Biochemist: We have a bacterial Lar-family restriction alleviation protein as the target: MKKIKCISPDETFFIYKTAFSGYVCPVCGEAGLKERPYDDDGSPSFEMCTCGFEFGFDDSPLASKEAVNGIKENWKRWRVKVIEEAATNRESLKQLEANLRNINIRLAFDLIPVEIEKDEQDGTGQRR

The starting binder is a nanobody: EVQLVESGGGLVQAGGSLRLSCVASGITLGNHLMAWYRQPPGNERDWVATIVRTSTNYADSVKGRFTVSRDNAKNTLYLQMNSLEPEDTATYYCWDYVYDIWGQGTLVTVSS

Predicted starting complex, target first:
Amino acid sequence: MKKIKCISPDETFFIYKTAFSGYVCPVCGEAGLKERPYDDDGSPSFEMCTCGFEFGFDDSPLASKEAVNGIKENWKRWRVKVIEEAATNRESLKQLEANLRNINIRLAFDLIPVEIEKDEQDGTGQRR
Amino acid sequence: EVQLVESGGGLVQAGGSLRLSCVASGITLGNHLMAWYRQPPGNERDWVATIVRTSTNYADSVKGRFTVSRDNAKNTLYLQMNSLEPEDTATYYCWDYVYDIWGQGTLVTVSS
């Protein structure tokens, strides 16, 4: 999995690319995007992931009244919805857990998303 | 400018009750994933309870005794703690997943 840096006027964030030509949804980790979700300058693709998140719409308070300032914050708000929906079905939850590993996220035992490599590399305290 | 502020901690006898509050400012909590953690003296921070839009979860050690709730009109998260035991002695923190911010903590001391 390749991590790609994006720098918009207000925010720096990362997206992921598979070794086999697919882009990964930064919200749910699904590896089936047709287009790169954001360019190097943060410009969105306007593609909708199967999780329902539309790049350029659901991350923009200028476009969506439900959106907040901050691209990563909008991803996290949507990710909570995706987790809650998946939690009602064991197979869906297993698939989501696998997808979230594509973006370096594991679900803690209470379904709290936690970044994997940051905790190991920085030597920070564990979240439970 | 975004802050979480806990309150309601104090000294209580075993078997007693306390209600902790976590007031948010600079953000609207709404349907954020939020959690209570606690740190016993000299120990690691332990998960206590989580609230999301439609559900709550609890650590086994507090299940049936603690209740997490949210009042969106007051932008406040609560932890109702009943049947307190000396092992519940800790500094209690609230946390918001979306902004990855913590409150300052409120100390709960349960005496035998």

How does it sit?

Structural biologist: Every structure and binding effect here is computed, not measured. Numbering runs sequentially along each chain, without an antibody scheme. The binder's CDR loops lie along a target helix: Tyr97, Val98 and Tyr99 cover the stretch from Glu73 to Val80, while Val52 and Arg53 meet Glu84. Binder Trp47, Thr50 and Trp95 rest on a target loop running from Phe109 to Pro113, and Leu33 touches both helix and loop. We'll call the best design at any point the reference.

Biochemist: Does changing the binder's tyrosine 99 to glutamate give better affinity?

Structural biologist: No, predicted affinity is poorer. This CDR3 tyrosine lies against target Glu73, and the variant has no reliable placement. Bringing two negative charges together may contribute in this setting.

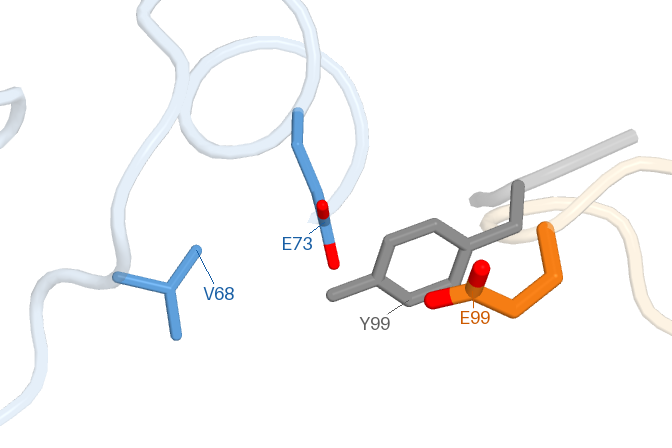
Tyrosine 99 to glutamate, with the old side chain gray, the new one orange, and target Val68 and Glu73 blue. These views use one predicted model apiece and draw its polar contacts as dashes; the description keeps to bonds found in a majority of the models.

Biochemist: Where does arginine 53 to glycine, together with tyrosine 99 to glutamate, land relative to the reference?

Structural biologist: Above it in the predictions, so both substitutions carry forward. In CDR2, Gly53 gives up arginine's salt bridge to target Glu84. Glu99 forms one with target Arg77, though it sits near the like-charged Glu73. Binder Asn31 gains a hydrogen bond to Glu84, Thr50 bonds to the Asp110 backbone, and Tyr37 meets Ile112, while His32 loses its bond to Arg77. Since Glu99 alone fares worse, glycine may let the interface resettle, but it is never tried by itself.

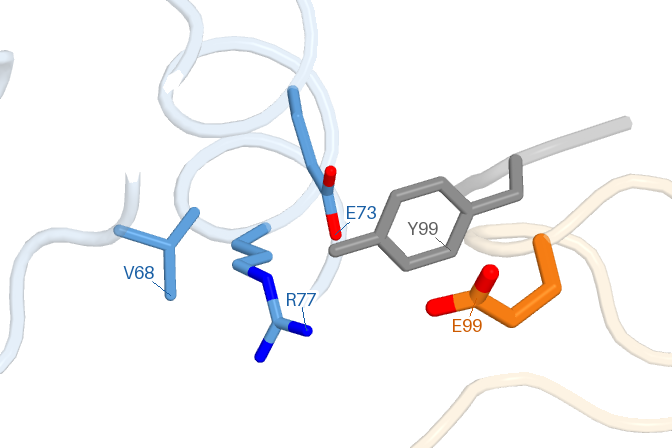
Tyrosine 99 to glutamate in the paired variant, beside target Val68, Glu73 and Arg77.

Biochemist: Does valine 52 to lysine favour binding or disfavour it?

Structural biologist: It is predicted to disfavour it strongly. Val52 nestles against target Ile83 and Glu84. Lysine could in principle pair with that glutamate, but no convincing complex emerges, perhaps because a long, charged chain fits the space poorly.

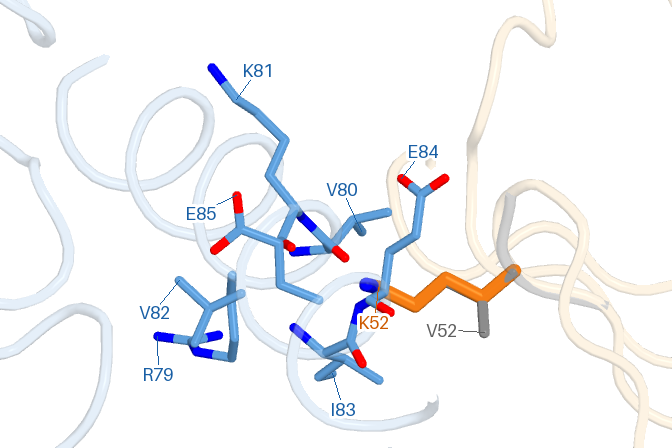
Valine 52 to lysine, overlaid on the reference pose near target Ile83 and Glu84.

Biochemist: Does leucine 33 to valine do anything to binding at all?

Structural biologist: Yes, it greatly weakens predicted binding. Leu33, in CDR1, reaches target Val80, Ile83 and Pro113. With valine the placement is uncertain; being shorter, it may fail to span helix and loop.

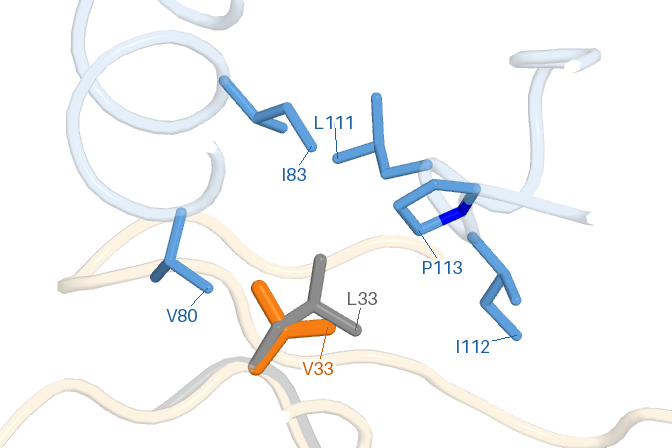
Leucine 33 to valine, overlaid on the reference pose near target Val80, Ile83 and Pro113.

Biochemist: If we changed asparagine 57 to isoleucine, would binding suffer?

Structural biologist: No, modelled binding actually improves, and this becomes the reference. The CDR2 asparagine hydrogen-bonds to the backbone of target Phe109, whereas isoleucine leans on Leu111. Burying nonpolar surface probably outweighs a bond for which water competes.

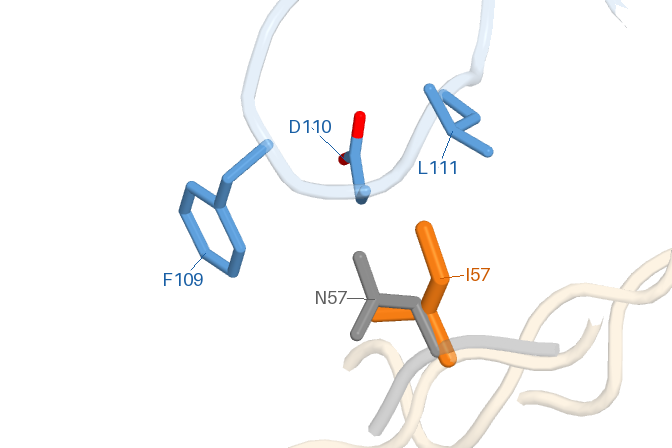
Asparagine 57 to isoleucine, beside target Phe109, Asp110 and Leu111.

Biochemist: Does isoleucine 57 to tryptophan give better affinity than the reference has?

Structural biologist: No, computed affinity is poorer, so isoleucine stays. Both contact target Leu111, so the bulky ring finds no new partner, and binder Trp102 loses its contact with target Arg128. Whether that distant loss matters is unclear.

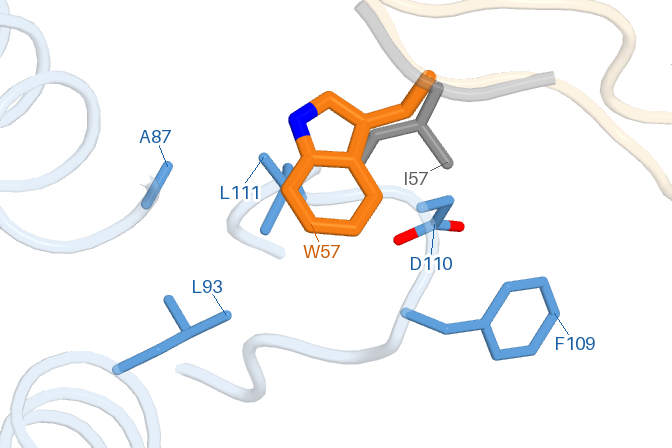
Isoleucine 57 to tryptophan, with target Ala87, Phe109 and Leu111.

Biochemist: Where does the leucine 33 to tyrosine variant land?

Structural biologist: Far below the reference, by prediction. Leucine sits against target Val80 and Ile83, and tyrosine leaves no dependable binding arrangement. Its rigid ring and polar hydroxyl presumably suit that hydrophobic patch badly.

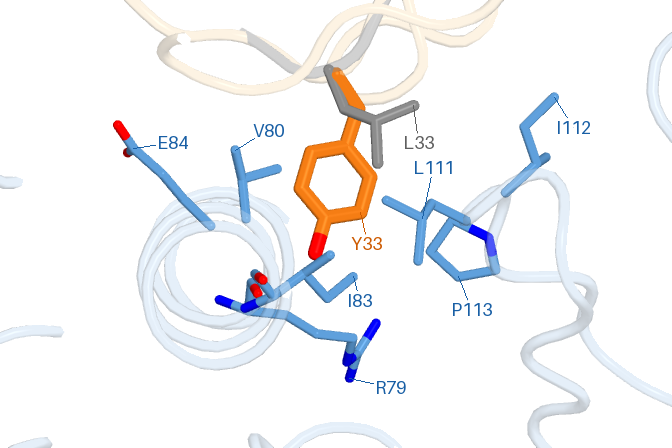
Leucine 33 to tyrosine, overlaid on the reference pose near target Val80 and Ile83.

Biochemist: Is valine 52 to alanine favourable for binding or unfavourable?

Structural biologist: Very unfavourable, as modelled. Valine's packing against target Ile83 and Glu84 dwindles to a graze of Glu84. That glutamate gains a hydrogen bond from the backbone of binder Thr54 but loses the one from Asn31. Alanine seems too small to fill the space.

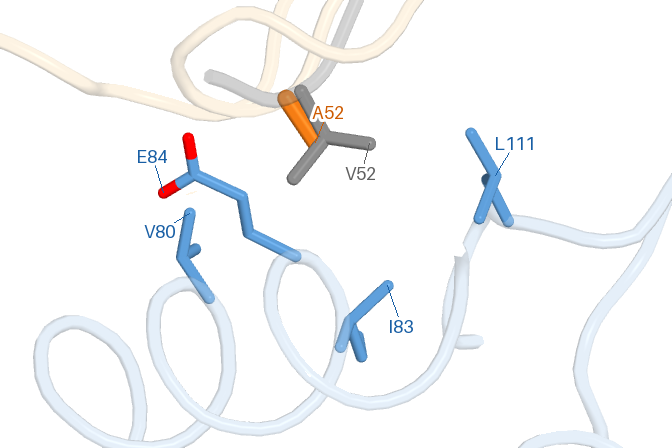
Valine 52 to alanine, beside target Val80, Ile83 and Glu84.

Biochemist: Do leucine 33 to methionine and tyrosine 97 to phenylalanine together affect binding at all?

Structural biologist: Yes, they sharply weaken predicted binding, and the complex becomes uncertain. In the reference, Leu33 contacts target Val80 and Ile83. Tyr97 lies against target Lys76, Val80 and Pro113, and hydrogen-bonds to Arg79. Phenylalanine lacks the hydroxyl for that bond, and methionine lacks leucine's branching, but their effects can't be separated.

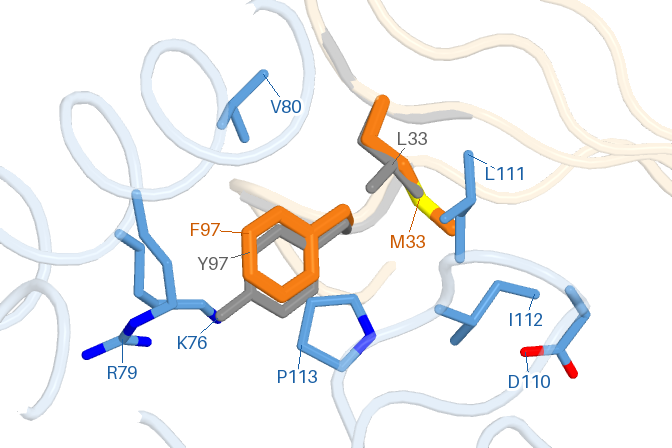
Leucine 33 to methionine and tyrosine 97 to phenylalanine, overlaid on the reference pose near target Lys76, Arg79 and Val80.

Biochemist: Would binding suffer on changing serine 55 to isoleucine?

Structural biologist: No, it is expected to improve, making this the new reference. The CDR2 serine only brushes target Ala87 and Thr88, while isoleucine settles against Glu84 and Ala87, plausibly covering more of the helix. Binder Thr54's backbone replaces Asn31 in bonding to Glu84, and Trp102 leaves target Arg128, so that contact appears dispensable.

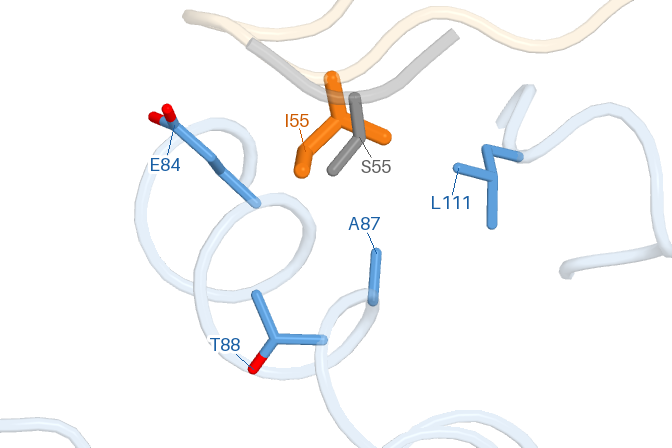
Serine 55 to isoleucine, beside target Glu84, Ala87 and Thr88.

Biochemist: Does tyrosine 97 to histidine raise affinity?

Structural biologist: No, predicted affinity is far poorer, with no trustworthy placement. The smaller, more polar ring probably cannot both reach target Arg79 and cover Lys76, Val80 and Pro113 as tyrosine does.

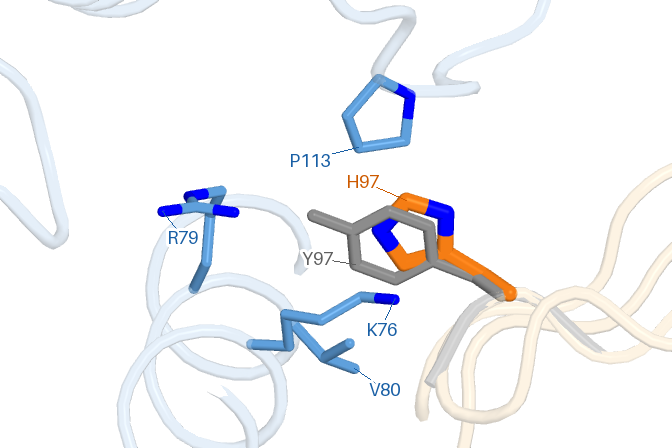
Tyrosine 97 to histidine, overlaid on the reference pose near target Lys76, Arg79 and Pro113.

Biochemist: Where does leucine 33 to phenylalanine stand against the reference?

Structural biologist: Far below it, as computed. Leucine now lies between target Val80 and Pro113, and phenylalanine yields no clear fit. Hydrophobicity alone seems insufficient here; shape probably matters too.

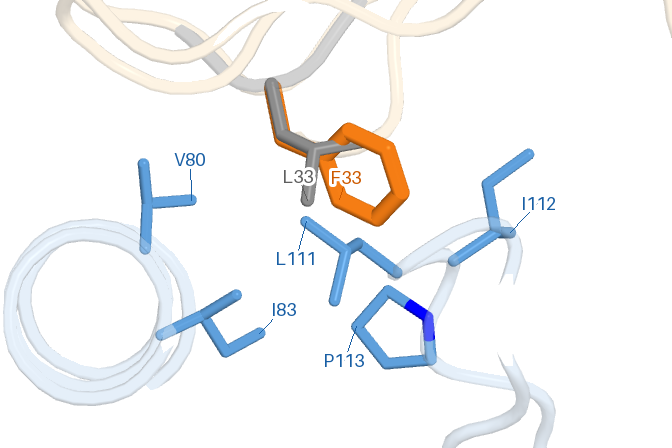
Leucine 33 to phenylalanine, overlaid on the reference pose near target Val80 and Pro113.

Biochemist: Does threonine 54 to aspartate help binding or hinder it?

Structural biologist: It severely hinders predicted binding. Thr54 bonds to target Glu84 through its backbone, which aspartate also has, yet no reliable complex appears. Repulsion between the two carboxylates is a likely reason.

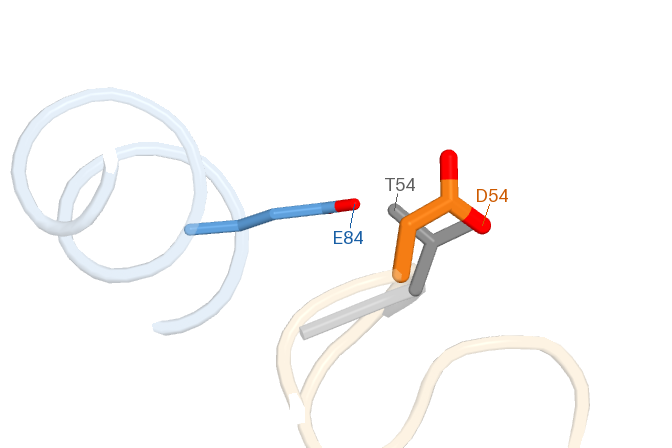
Threonine 54 to aspartate, overlaid on the reference pose near target Glu84.

Biochemist: With Ile55 in the binder, does leucine 33 to tyrosine do anything?

Structural biologist: Yes, modelled binding is again much weaker, and the orientation is doubtful. The CDR2 substitution apparently does nothing to accommodate a ring where leucine meets target Val80 and Pro113.

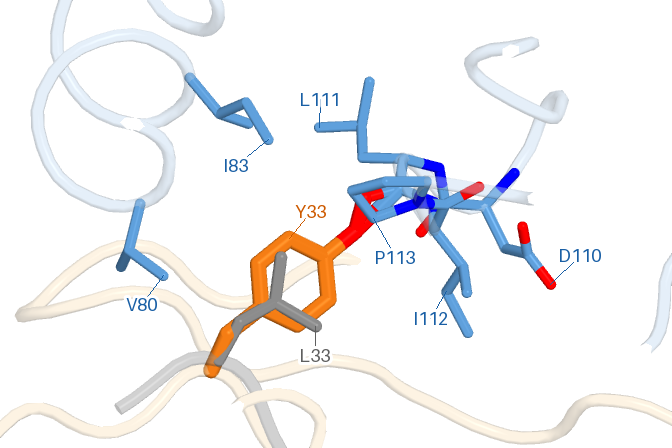
Leucine 33 to tyrosine, with target Val80, Ile112 and Pro113.

Biochemist: And would binding suffer from leucine 33 to valine in this reference?

Structural biologist: Yes, it is predicted to suffer badly. Leucine's contacts with target Val80 and Pro113 give way to an unresolved placement, again suggesting that valine lacks the reach.

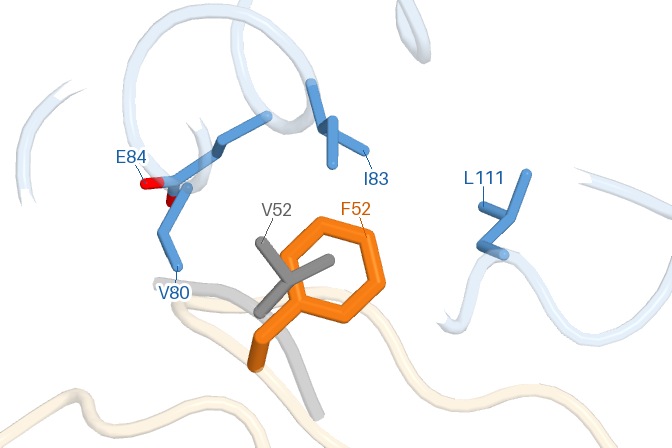
Valine 52 to phenylalanine, beside target Val80, Ile83 and Glu84.

Biochemist: Taking position 52 before we finish with that one, would valine 52 to phenylalanine cost any binding?

Structural biologist: Yes, a great deal in the predictions. Valine rests against target Glu84, and the variant has no credible fit. The ring may crowd the helix.

Biochemist: So, returning to leucine 33 to valine, how does its affinity compare with the reference's?

Structural biologist: Its computed affinity is far poorer, so the reference keeps both Leu33 and Val52.

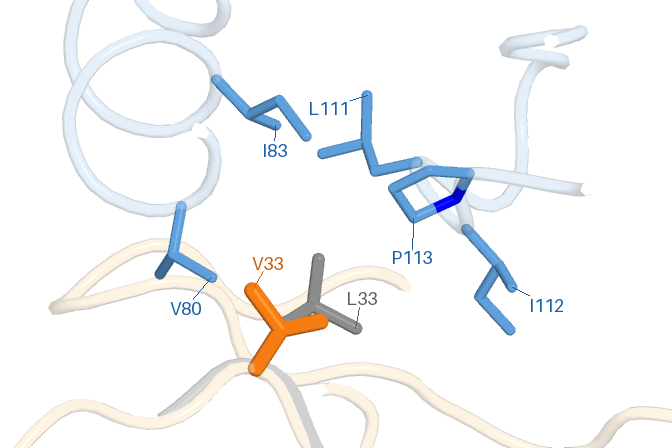
Leucine 33 to valine, overlaid on the reference pose near target Val80 and Pro113.

Biochemist: Where does alanine 35 to glutamate, with isoleucine 55 to methionine, land?

Structural biologist: Far below the reference in the predictions, without a well-defined complex. Ala35 just grazes target Ile112, so glutamate might force a charge against a nonpolar surface. Methionine might also disturb Ile55's fit on target Glu84 and Ala87. Either or both could be responsible.

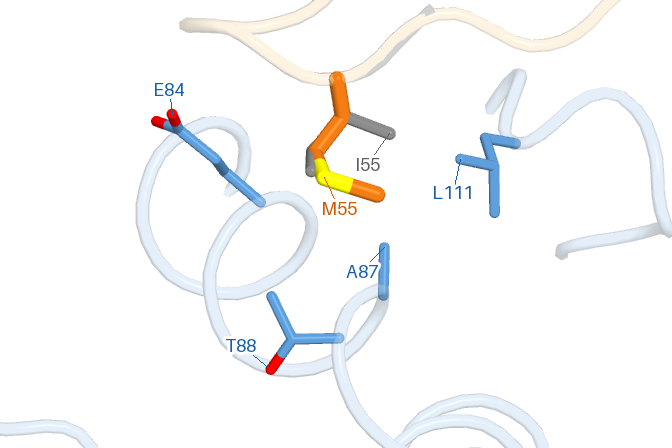
Isoleucine 55 to methionine, overlaid on the reference pose near target Glu84 and Ala87.

Biochemist: Does valine 52 to methionine favour binding or disfavour it?

Structural biologist: It strongly disfavours computed binding. Valine sits against target Glu84, whereas methionine leaves the placement in doubt. Even a flexible hydrophobic chain seems unable to replace that compact, branched shape.

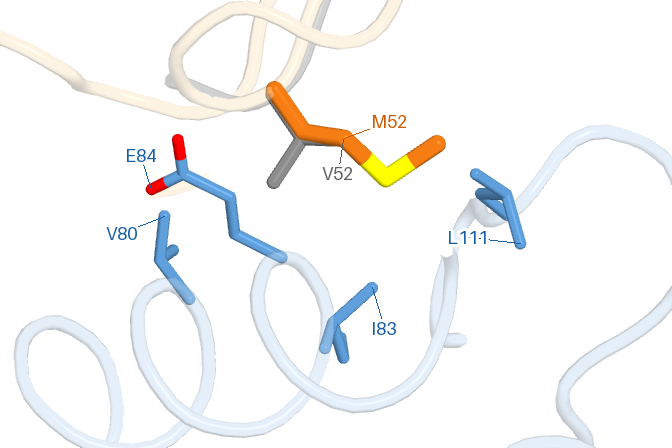
Valine 52 to methionine, overlaid on the reference pose near target Ile83 and Glu84.

Biochemist: Which design is best overall?

Structural biologist: The one carrying Gly53, Ile55, Ile57 and Glu99, predicted to bind far better than the start, with a confidently modelled interface: EVQLVESGGGLVQAGGSLRLSCVASGITLGNHLMAWYRQPPGNERDWVATIVGTITIYADSVKGRFTVSRDNAKNTLYLQMNSLEPEDTATYYCWDYVEDIWGQGTLVTVSS

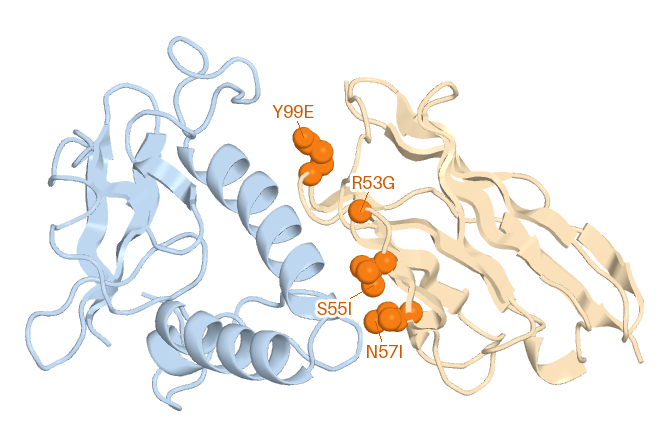
The whole final complex, with the target pale blue, the binder pale orange, and side chains that differ from the start as orange spheres.

Biochemist: What does this target want from a binder?

Structural biologist: The predictions favour closely fitted hydrophobic side chains across its helix and loop. On the binder, that means leucine at 33 against Val80 and Pro113, valine at 52 against Glu84, and isoleucines at 55 and 57 against Ala87 and Leu111 respectively. Tyrosine at 97 supplies both a ring for packing and a hydroxyl for target Arg79. Binder Tyr37, Trp47, Thr50 and Trp95 hold the loop and Val98 the helix, though none is varied. Gly53 and Glu99 are supported only as a pair, and Glu99's salt bridge is absent from the final model.

The predictions argue against rings or a shorter chain at 33, anything tried besides valine at 52, tryptophan at 57, histidine at 97, and a negative charge at 54 beside target Glu84.